Designing a minibinder against holo-[acyl-carrier-protein] synthase

Our target is bacterial holo-[acyl-carrier-protein] synthase, the enzyme that attaches a phosphopantetheine arm to acyl carrier protein. The site we are looking at is mostly helical, with tryptophans, phenylalanines and isoleucines lying among several arginines.

Here is the target sequence: MITGIGVDIIQLRRIKNAIERWQERFISRVYTQGEINYCRRQKMEFIHFAARFAAKEATMKALGRRVGWENIEIINDERGKPSIKLSDGVRGVAMEQQAEKIFLSLSHDGAYAIAQVVTTK

And here is our starting design, a minibinder of 87 residues: MSRKEEAEELLLKAIEEARKHGDALTEAQLQVVLAEVKSGNAFQAVFMLFDIKEMRVEAGIKNEELEELIDRAIAVAEEVAEEEEGQ

Computed backbone of the complex, before any changes:
Amino acid sequence: MITGIGVDIIQLRRIKNAIERWQERFISRVYTQGEINYCRRQKMEFIHFAARFAAKEATMKALGRRVGWENIEIINDERGKPSIKLSDGVRGVAMEQQAEKIFLSLSHDGAYAIAQVVTTK
Amino acid sequence: MSRKEEAEELLLKAIEEARKHGDALTEAQLQVVLAEVKSGNAFQAVFMLFDIKEMRVEAGIKNEELEELIDRAIAVAEEVAEEEEGQ
């Protein structure tokens, strides 16, 4: 049973500009260390940072609650499939919102990254 | 209320304005600025606020209410930075 849905779209150049100008001041406040390590290993790192930003926002919209961006981690399996991992503190918020399972889909082109999140009981 | 607290309040208002208009990236950037003010780095916060304004112009984004809040936050943060410099 679907209990929430969220979508977010972000311009890649906005993320690229923020990272280029502020570097660790921006990156460390928004992304987990695991996310930073993953994105930095990718050829087009800004695409991966932007997609993760959109995913974090889409997750908050699906939950109907604002939590810190660093509390919503996007992780990838060996084949590159993304999924959402919530910090322990945010898991309680997810249970209150009946979000026992969280599903993520990502897409991008040369200008935008988009994320869609669906939560289920 | 101290000037630092006033800067923090203006930044919180700017954060809410960005959120209300669905401008999540500006919201996140203002949260970073707020953290700099709280950490006693008001000088850095001022430069970052000017950067936000410049990056928004480059992106073609305009919100009069948000721009006014950012301008007010700059003015107050400059005063906070002067106070910190004298310490």
């Amino acid at each position: 049973m679907i209990t929430g849905i969220g979508v977010d779209i972000i311009q890649l150049r906005r993320i690229k500009n923020a990272i280029e100008r502020w570097q660790e001041r921006f990156i460390s406040r928004v992304y987990t260390q695991g996310e930073i390590n993953y994105c930095r290993r990718q050829k087009m790192e800004f695409i991966h940072f932007a997609a993760r930003f959109a995913a974090k926002e889409a997750t908050m919209k699906a939950l109907g609650r604002r939590v810190g961006w660093e509390n919503i981690e996007i992780i990838n399996d060996e084949r590159g499939k993304p999924s959402i991992k919530l910090s322990d503190g945010v898991r309680g918020v997810a249970m209150e919102q009946q979000a026992e399972k969280i599903f993520l889909s990502l897409s991008h082109d040369g200008a935008y990254a988009i994320a869609q999140v669906v939560t289920t009981k | 209320m101290s000037r630092k607290e006033e800067a923090e309040e203006l930044l919180l208002k700017a954060i809410e304005e960005a959120r209300k208009h669905g401008d999540a990236l500006t919201e996140a950037q203002l949260q970073v600025v707020l953290a700099e003010v709280k950490s006693g780095n008001a000088f850095q916060a001022v430069f970052m606020l000017f950067d936000i304004k410049e990056m928004r112009v480059e992106a073609g984004i305009k919100n009069e209410e948000l721009e006014e809040l950012i301008d007010r936050a700059i003015a107050v943060a400059e005063e906070v930075a002067e106070e910190e410099e004298g310490q």

Every structure here is predicted, and every binding outcome is inferred from those predictions, with nothing measured.

At the start, the binder's second helix lies against the target's W22, F26, F53 and W69, while its third helix runs past the target's R14, N17, R21, W22 and R25. Each variant is made from the best design so far, which we call the current lead, and is compared with it.

Variant 1. We begin with V to L at position 32 and D to A at position 51, and computed binding goes down sharply. In the current lead, the binder's V32, on helix 2, sits against the target's W22, R25, F26 and R29. Its D51, on helix 3, forms a salt bridge with target R21 and a hydrogen bond with target W22. The variant cannot be placed reliably. Leucine may crowd its neighbours, and alanine cannot make those polar bonds, but we cannot separate the two effects.

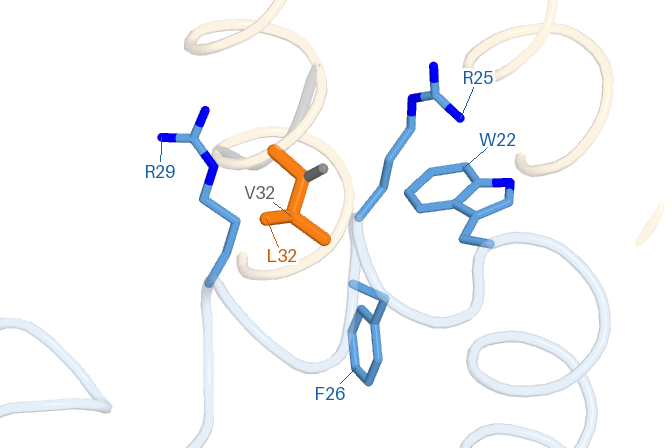
V to L at position 32, laid onto the earlier pose, with the old side chain gray, the new one orange, and target W22, R25, F26 and R29 blue. These views use one predicted model apiece and draw its polar contacts as dashes; the discussion ignores those that don't recur across predictions.

Variant 2. A to R at position 28 is expected to hurt badly. This helix 2 alanine rests against the target's F53 and W69, and with arginine there, no convincing complex emerges. A long, charged side chain probably has no room between those rings.

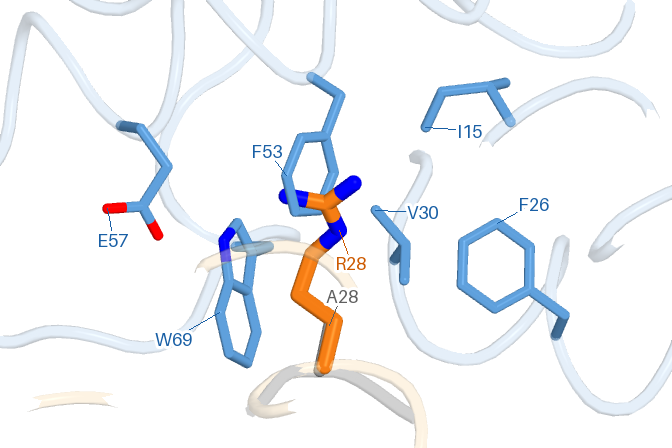
A to R at position 28, laid onto the earlier pose, near target F26, F53, E57 and W69.

Variant 3. Next door, Q to L at position 29 is predicted to boost binding. Leucine touches the target's W22 and F26, just as glutamine does, and the binder's V33 now reaches W22 too. The likely gain is that two aromatic rings meet a hydrocarbon in place of an amide, which is costly to take out of water. This becomes the current lead.

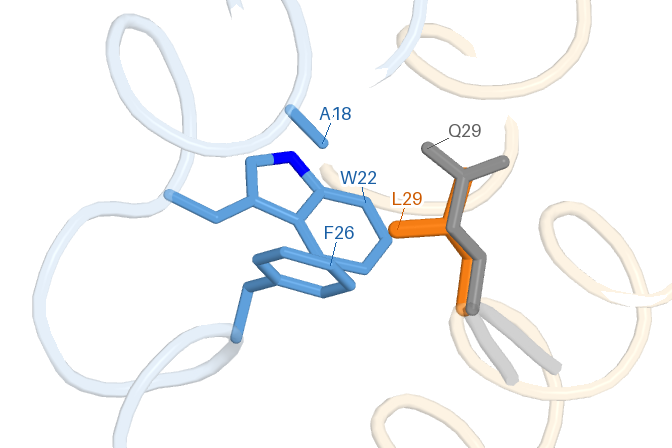
Q to L at position 29, with target A18, W22 and F26.

Variant 4. With A to Y at position 28, the design is expected to be a far weaker binder. Alanine's contacts with target F53 and W69 give way to an uncertain placement of the whole binder. An aromatic ring might seem a good partner for them, but tyrosine and arginine fare alike, which points to size as the problem.

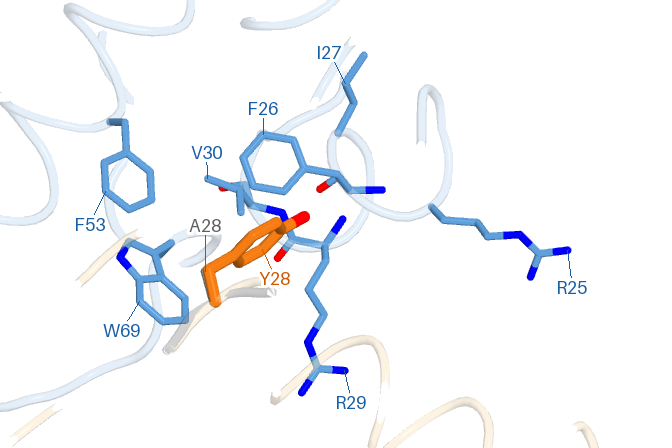
A to Y at position 28, laid onto the earlier pose, near target F26, R29, F53 and W69.

Variant 5. On helix 3, Q to M at position 44 is predicted to diminish binding greatly. Glutamine lies against the target's R25, whereas methionine meets its F26, R29 and W69, with the binder docked differently. Perhaps the added greasy surface favors another arrangement. Notice that plausible new contacts for one residue need not make a better complex.

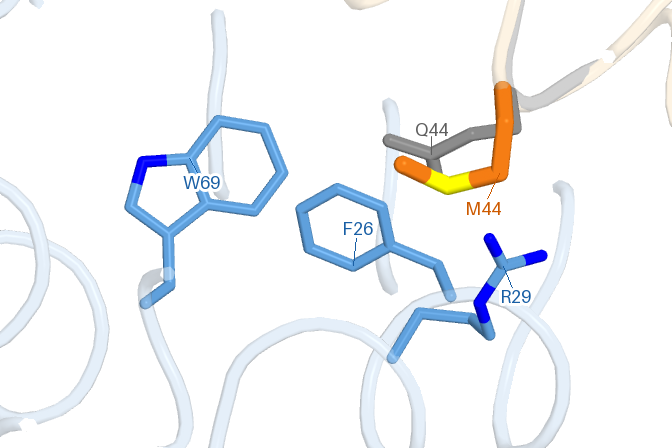
Q to M at position 44, with the old binder laid onto the new pose, beside target F26, R29 and W69.

Variant 6. Now we pair L to E at position 29 with A to S at position 59, and computed binding goes down. Glutamate keeps target W22 but loses F26, and the binder's V33 also leaves W22. Serine, on helix 3, touches target R14 as alanine does. A charge against the aromatic patch is the likelier cause, although neither change is tested alone.

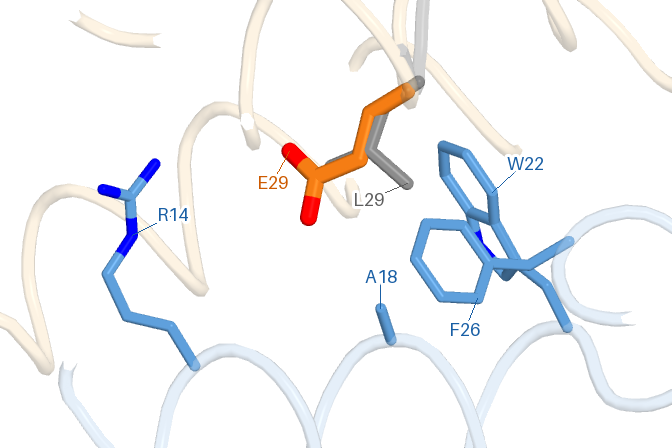
L to E at position 29, with target R14, A18, W22 and F26.

Variant 7. M to Q at position 48 is expected to hurt a great deal. From helix 3, methionine leans on the target's W22 and R25; with glutamine, the prediction finds no dependable binding mode. The two side chains are similar in length, so methionine's nonpolar character is probably what matters.

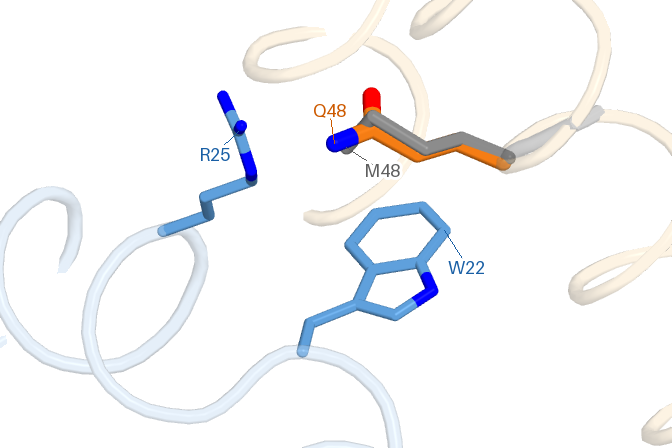
M to Q at position 48, laid onto the earlier pose, with target W22 and R25.

Variant 8. Together, E to A at position 8 and F to K at position 47 are expected to help. These positions, on helices 1 and 3, make no lasting contact with the target before or after. Elsewhere, the binder's Q31 gains a contact with target R29. Alanine may steady its helix, or lysine may suit the binder's surface, but the contacts offer little explanation and we cannot credit either alone. Both changes join the current lead.

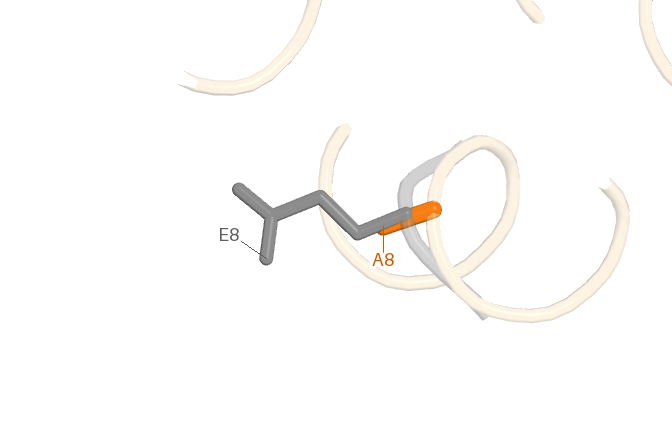
E to A at position 8, with no target residue close enough to draw.

Variant 9. With F to R at position 43, computed binding goes up. Neither side chain at this helix 3 position consistently touches the target, and the binder's Q31 gives up its recent packing against target R29, so the contacts do not explain the gain. Removing a spare hydrophobic patch may discourage competing arrangements. We carry this change forward too.

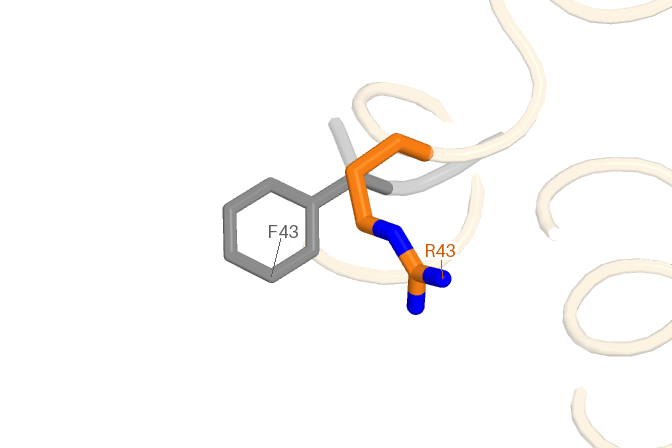
F to R at position 43, with no target residue near enough to show.

Variant 10. V to Y at position 32 is predicted to diminish binding severely. Tyrosine keeps valine's target partners, W22, R25 and R29, but R25 loses both its salt bridge to the binder's E36 and its contact with the binder's M48. The larger ring seems to disturb its neighbours, and a new contact between binder M55 and target A18 does not make up for it.

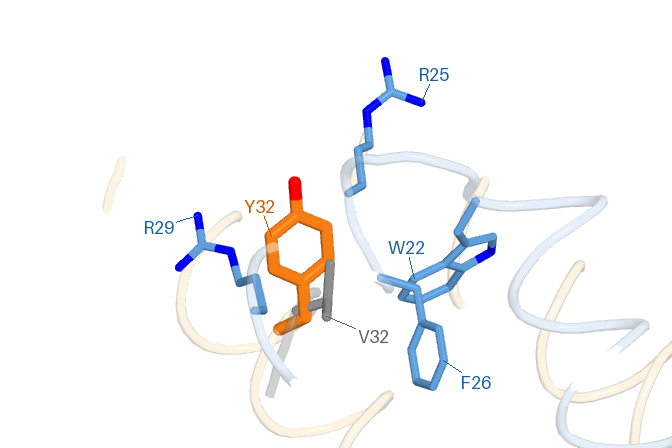
V to Y at position 32, with target W22, R25, F26 and R29.

Variant 11. Try V to R at position 32, and computed binding goes down steeply. Arginine leaves valine's partners to touch target W69 and hydrogen bond to the backbone of target V67, while the binder's E27 and Q31 lose W69. Repulsion from target R25 and R29 may contribute, but what all the replacements here share is being larger than valine.

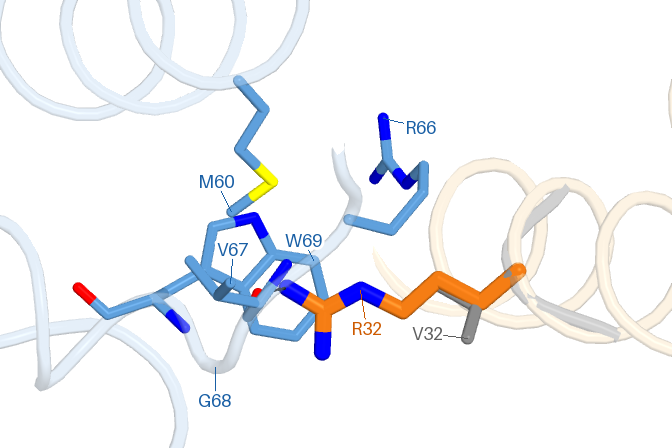
V to R at position 32, with the old binder laid onto the new pose, near target R66, V67 and W69.

Variant 12. D to Y at position 51 is expected to give a much weaker binder. Tyrosine touches the target's R21 and W22 and hydrogen bonds to the backbone of its N17 and A18. Gone, however, are aspartate's salt bridge to R21 and hydrogen bond to W22. Farther off, binder L25 loses target I10 and I15, and binder T26 loses its hydrogen bond to target R14. A small acid apparently fits here without unsettling the rest.

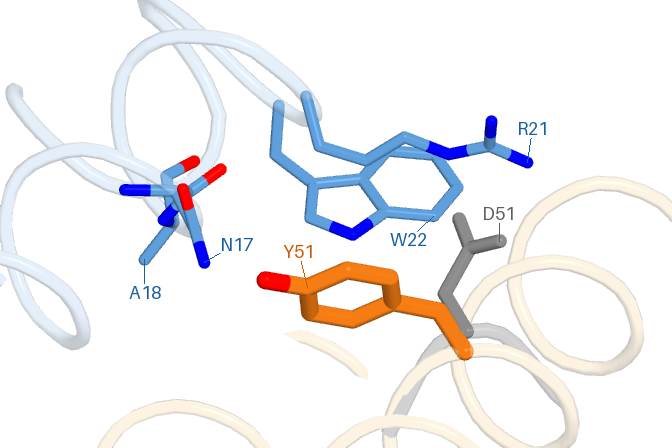
D to Y at position 51, with target N17, A18, R21 and W22.

Variant 13. Combining Q to E at position 44 with M to W at position 48 leaves computed binding about level. Position 44 lets go of target R25, while tryptophan keeps methionine's partners, target W22 and R25, and adds R21. The binder's L25 trades target I10 and F53 for A18. This fits a need for nonpolar bulk at position 48, though the two changes could offset each other. We keep the current lead.

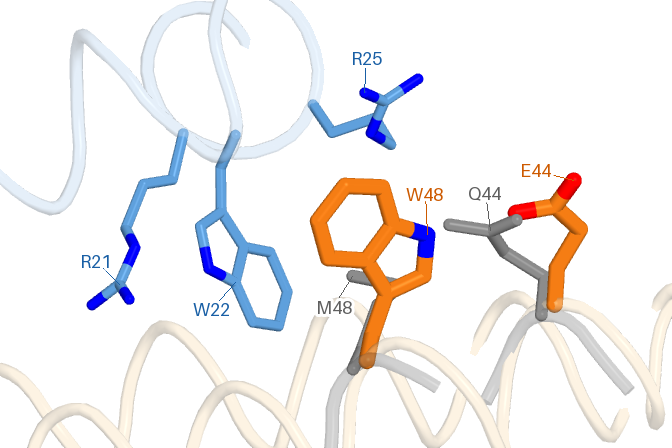
M to W at position 48 and Q to E at position 44, with target R21, W22 and R25.

Variant 14. Back on helix 2, E to Y at position 36 is expected to hurt considerably. Glutamate forms a salt bridge with target R25; tyrosine touches that arginine and hydrogen bonds to it, but offers no opposite charge. Binder V32 also loses target W22, and binder L25 loses target I10 and F53. The charge pair appears hard to replace, although tyrosine's bulk may matter too.

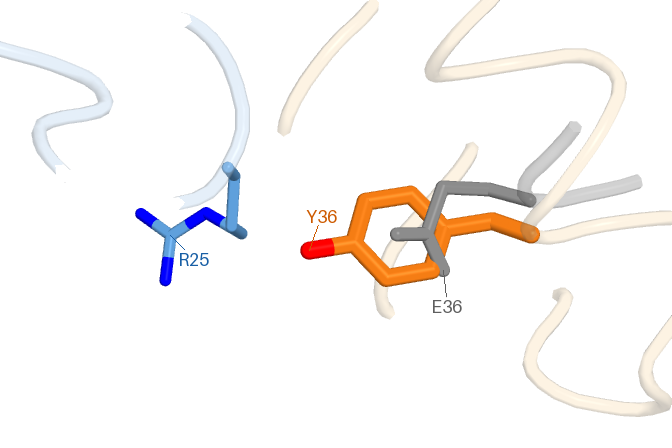
E to Y at position 36, with target R25.

Variant 15. E to L at position 27 is predicted to make little difference. This helix 2 glutamate pairs with target R66 and touches target W69, but it also sits near the target's negatively charged E57. Leucine simply rests against R66. Losing an attraction and a repulsion together may roughly cancel, and the change is not kept.

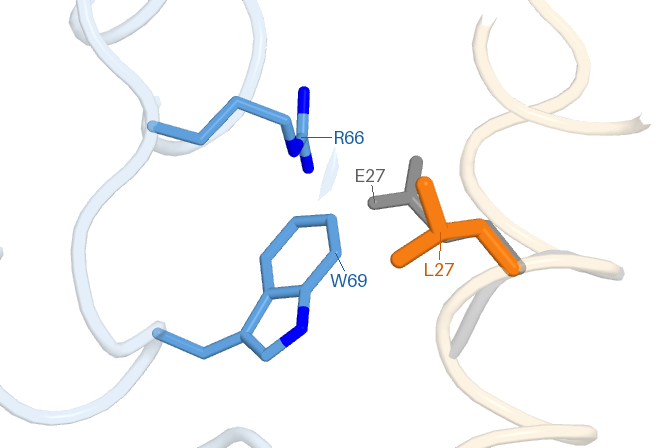
E to L at position 27, with target R66 and W69.

Variant 16. After E to S at position 27, computed binding is essentially unchanged. Serine holds none of glutamate's contacts with target E57, R66 or W69, which suggests that the position contributes little overall, salt bridge and all. The current lead stays.

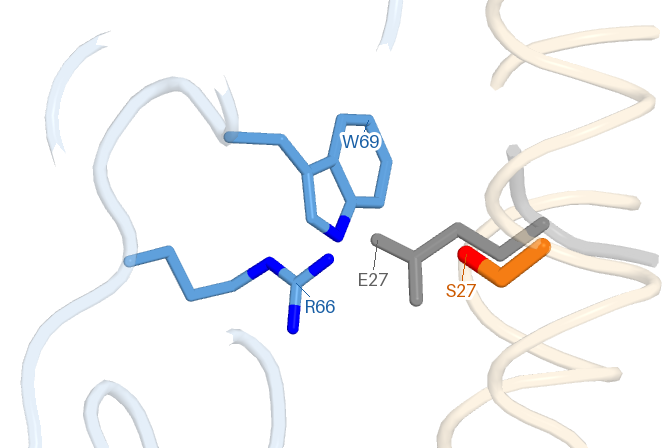
E to S at position 27, with target R66 and W69.

Variant 17. E to Q at position 54 is expected neither to help nor to hurt appreciably. On helix 3, glutamine still lies against target R21 but gives up the salt bridge. Binder L25 loses target I10, and binder A28 loses target F53. The binder's D51 and E58 also pair with R21, which may make this charge dispensable. We do not carry the change forward.

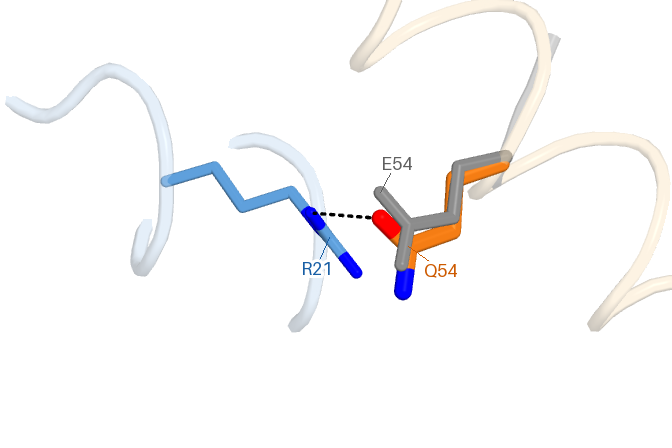
E to Q at position 54, with target R21.

The best design overall is therefore variant 9, which carries E to A at position 8, Q to L at position 29, F to R at position 43 and F to K at position 47. It is expected to be a far stronger binder than the starting design, and its interface is predicted with confidence.

Here is its sequence: MSRKEEAAELLLKAIEEARKHGDALTEALLQVVLAEVKSGNARQAVKMLFDIKEMRVEAGIKNEELEELIDRAIAVAEEVAEEEEGQ

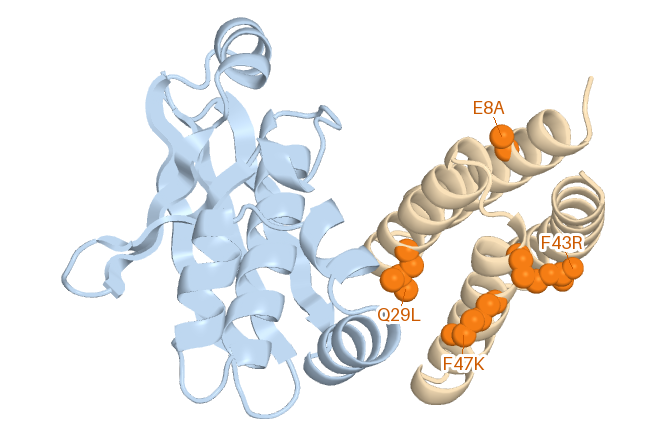
The whole final complex, with the target pale blue, the binder pale orange and the side chains that differ from the start as orange spheres.

So what does this target want? The predictions favor a closely fitted nonpolar centre on the binder: a tiny alanine at position 28 against target F53 and W69, leucine at 29 against target W22 and F26, and a compact valine at 32 and a sizeable nonpolar residue at 48, both against target W22 and R25. The binder's L25 and M55 also make broad contacts, though neither is varied here.

Around that centre, the predictions favor acids facing arginines, especially binder E36 for target R25, and binder D51 for target R21 and the neighbouring W22. Binder positions 27 and 54 are more forgiving. Away from the contacts, they favor arginine over phenylalanine at 43 and, as a pair, alanine at 8 with lysine at 47.

The things to avoid, by these predictions, are extra bulk at 28 or 32, polar side chains at 29 or 48, tyrosine in place of the acids at 36 or 51, and methionine at 44, which comes with a different docking of the binder.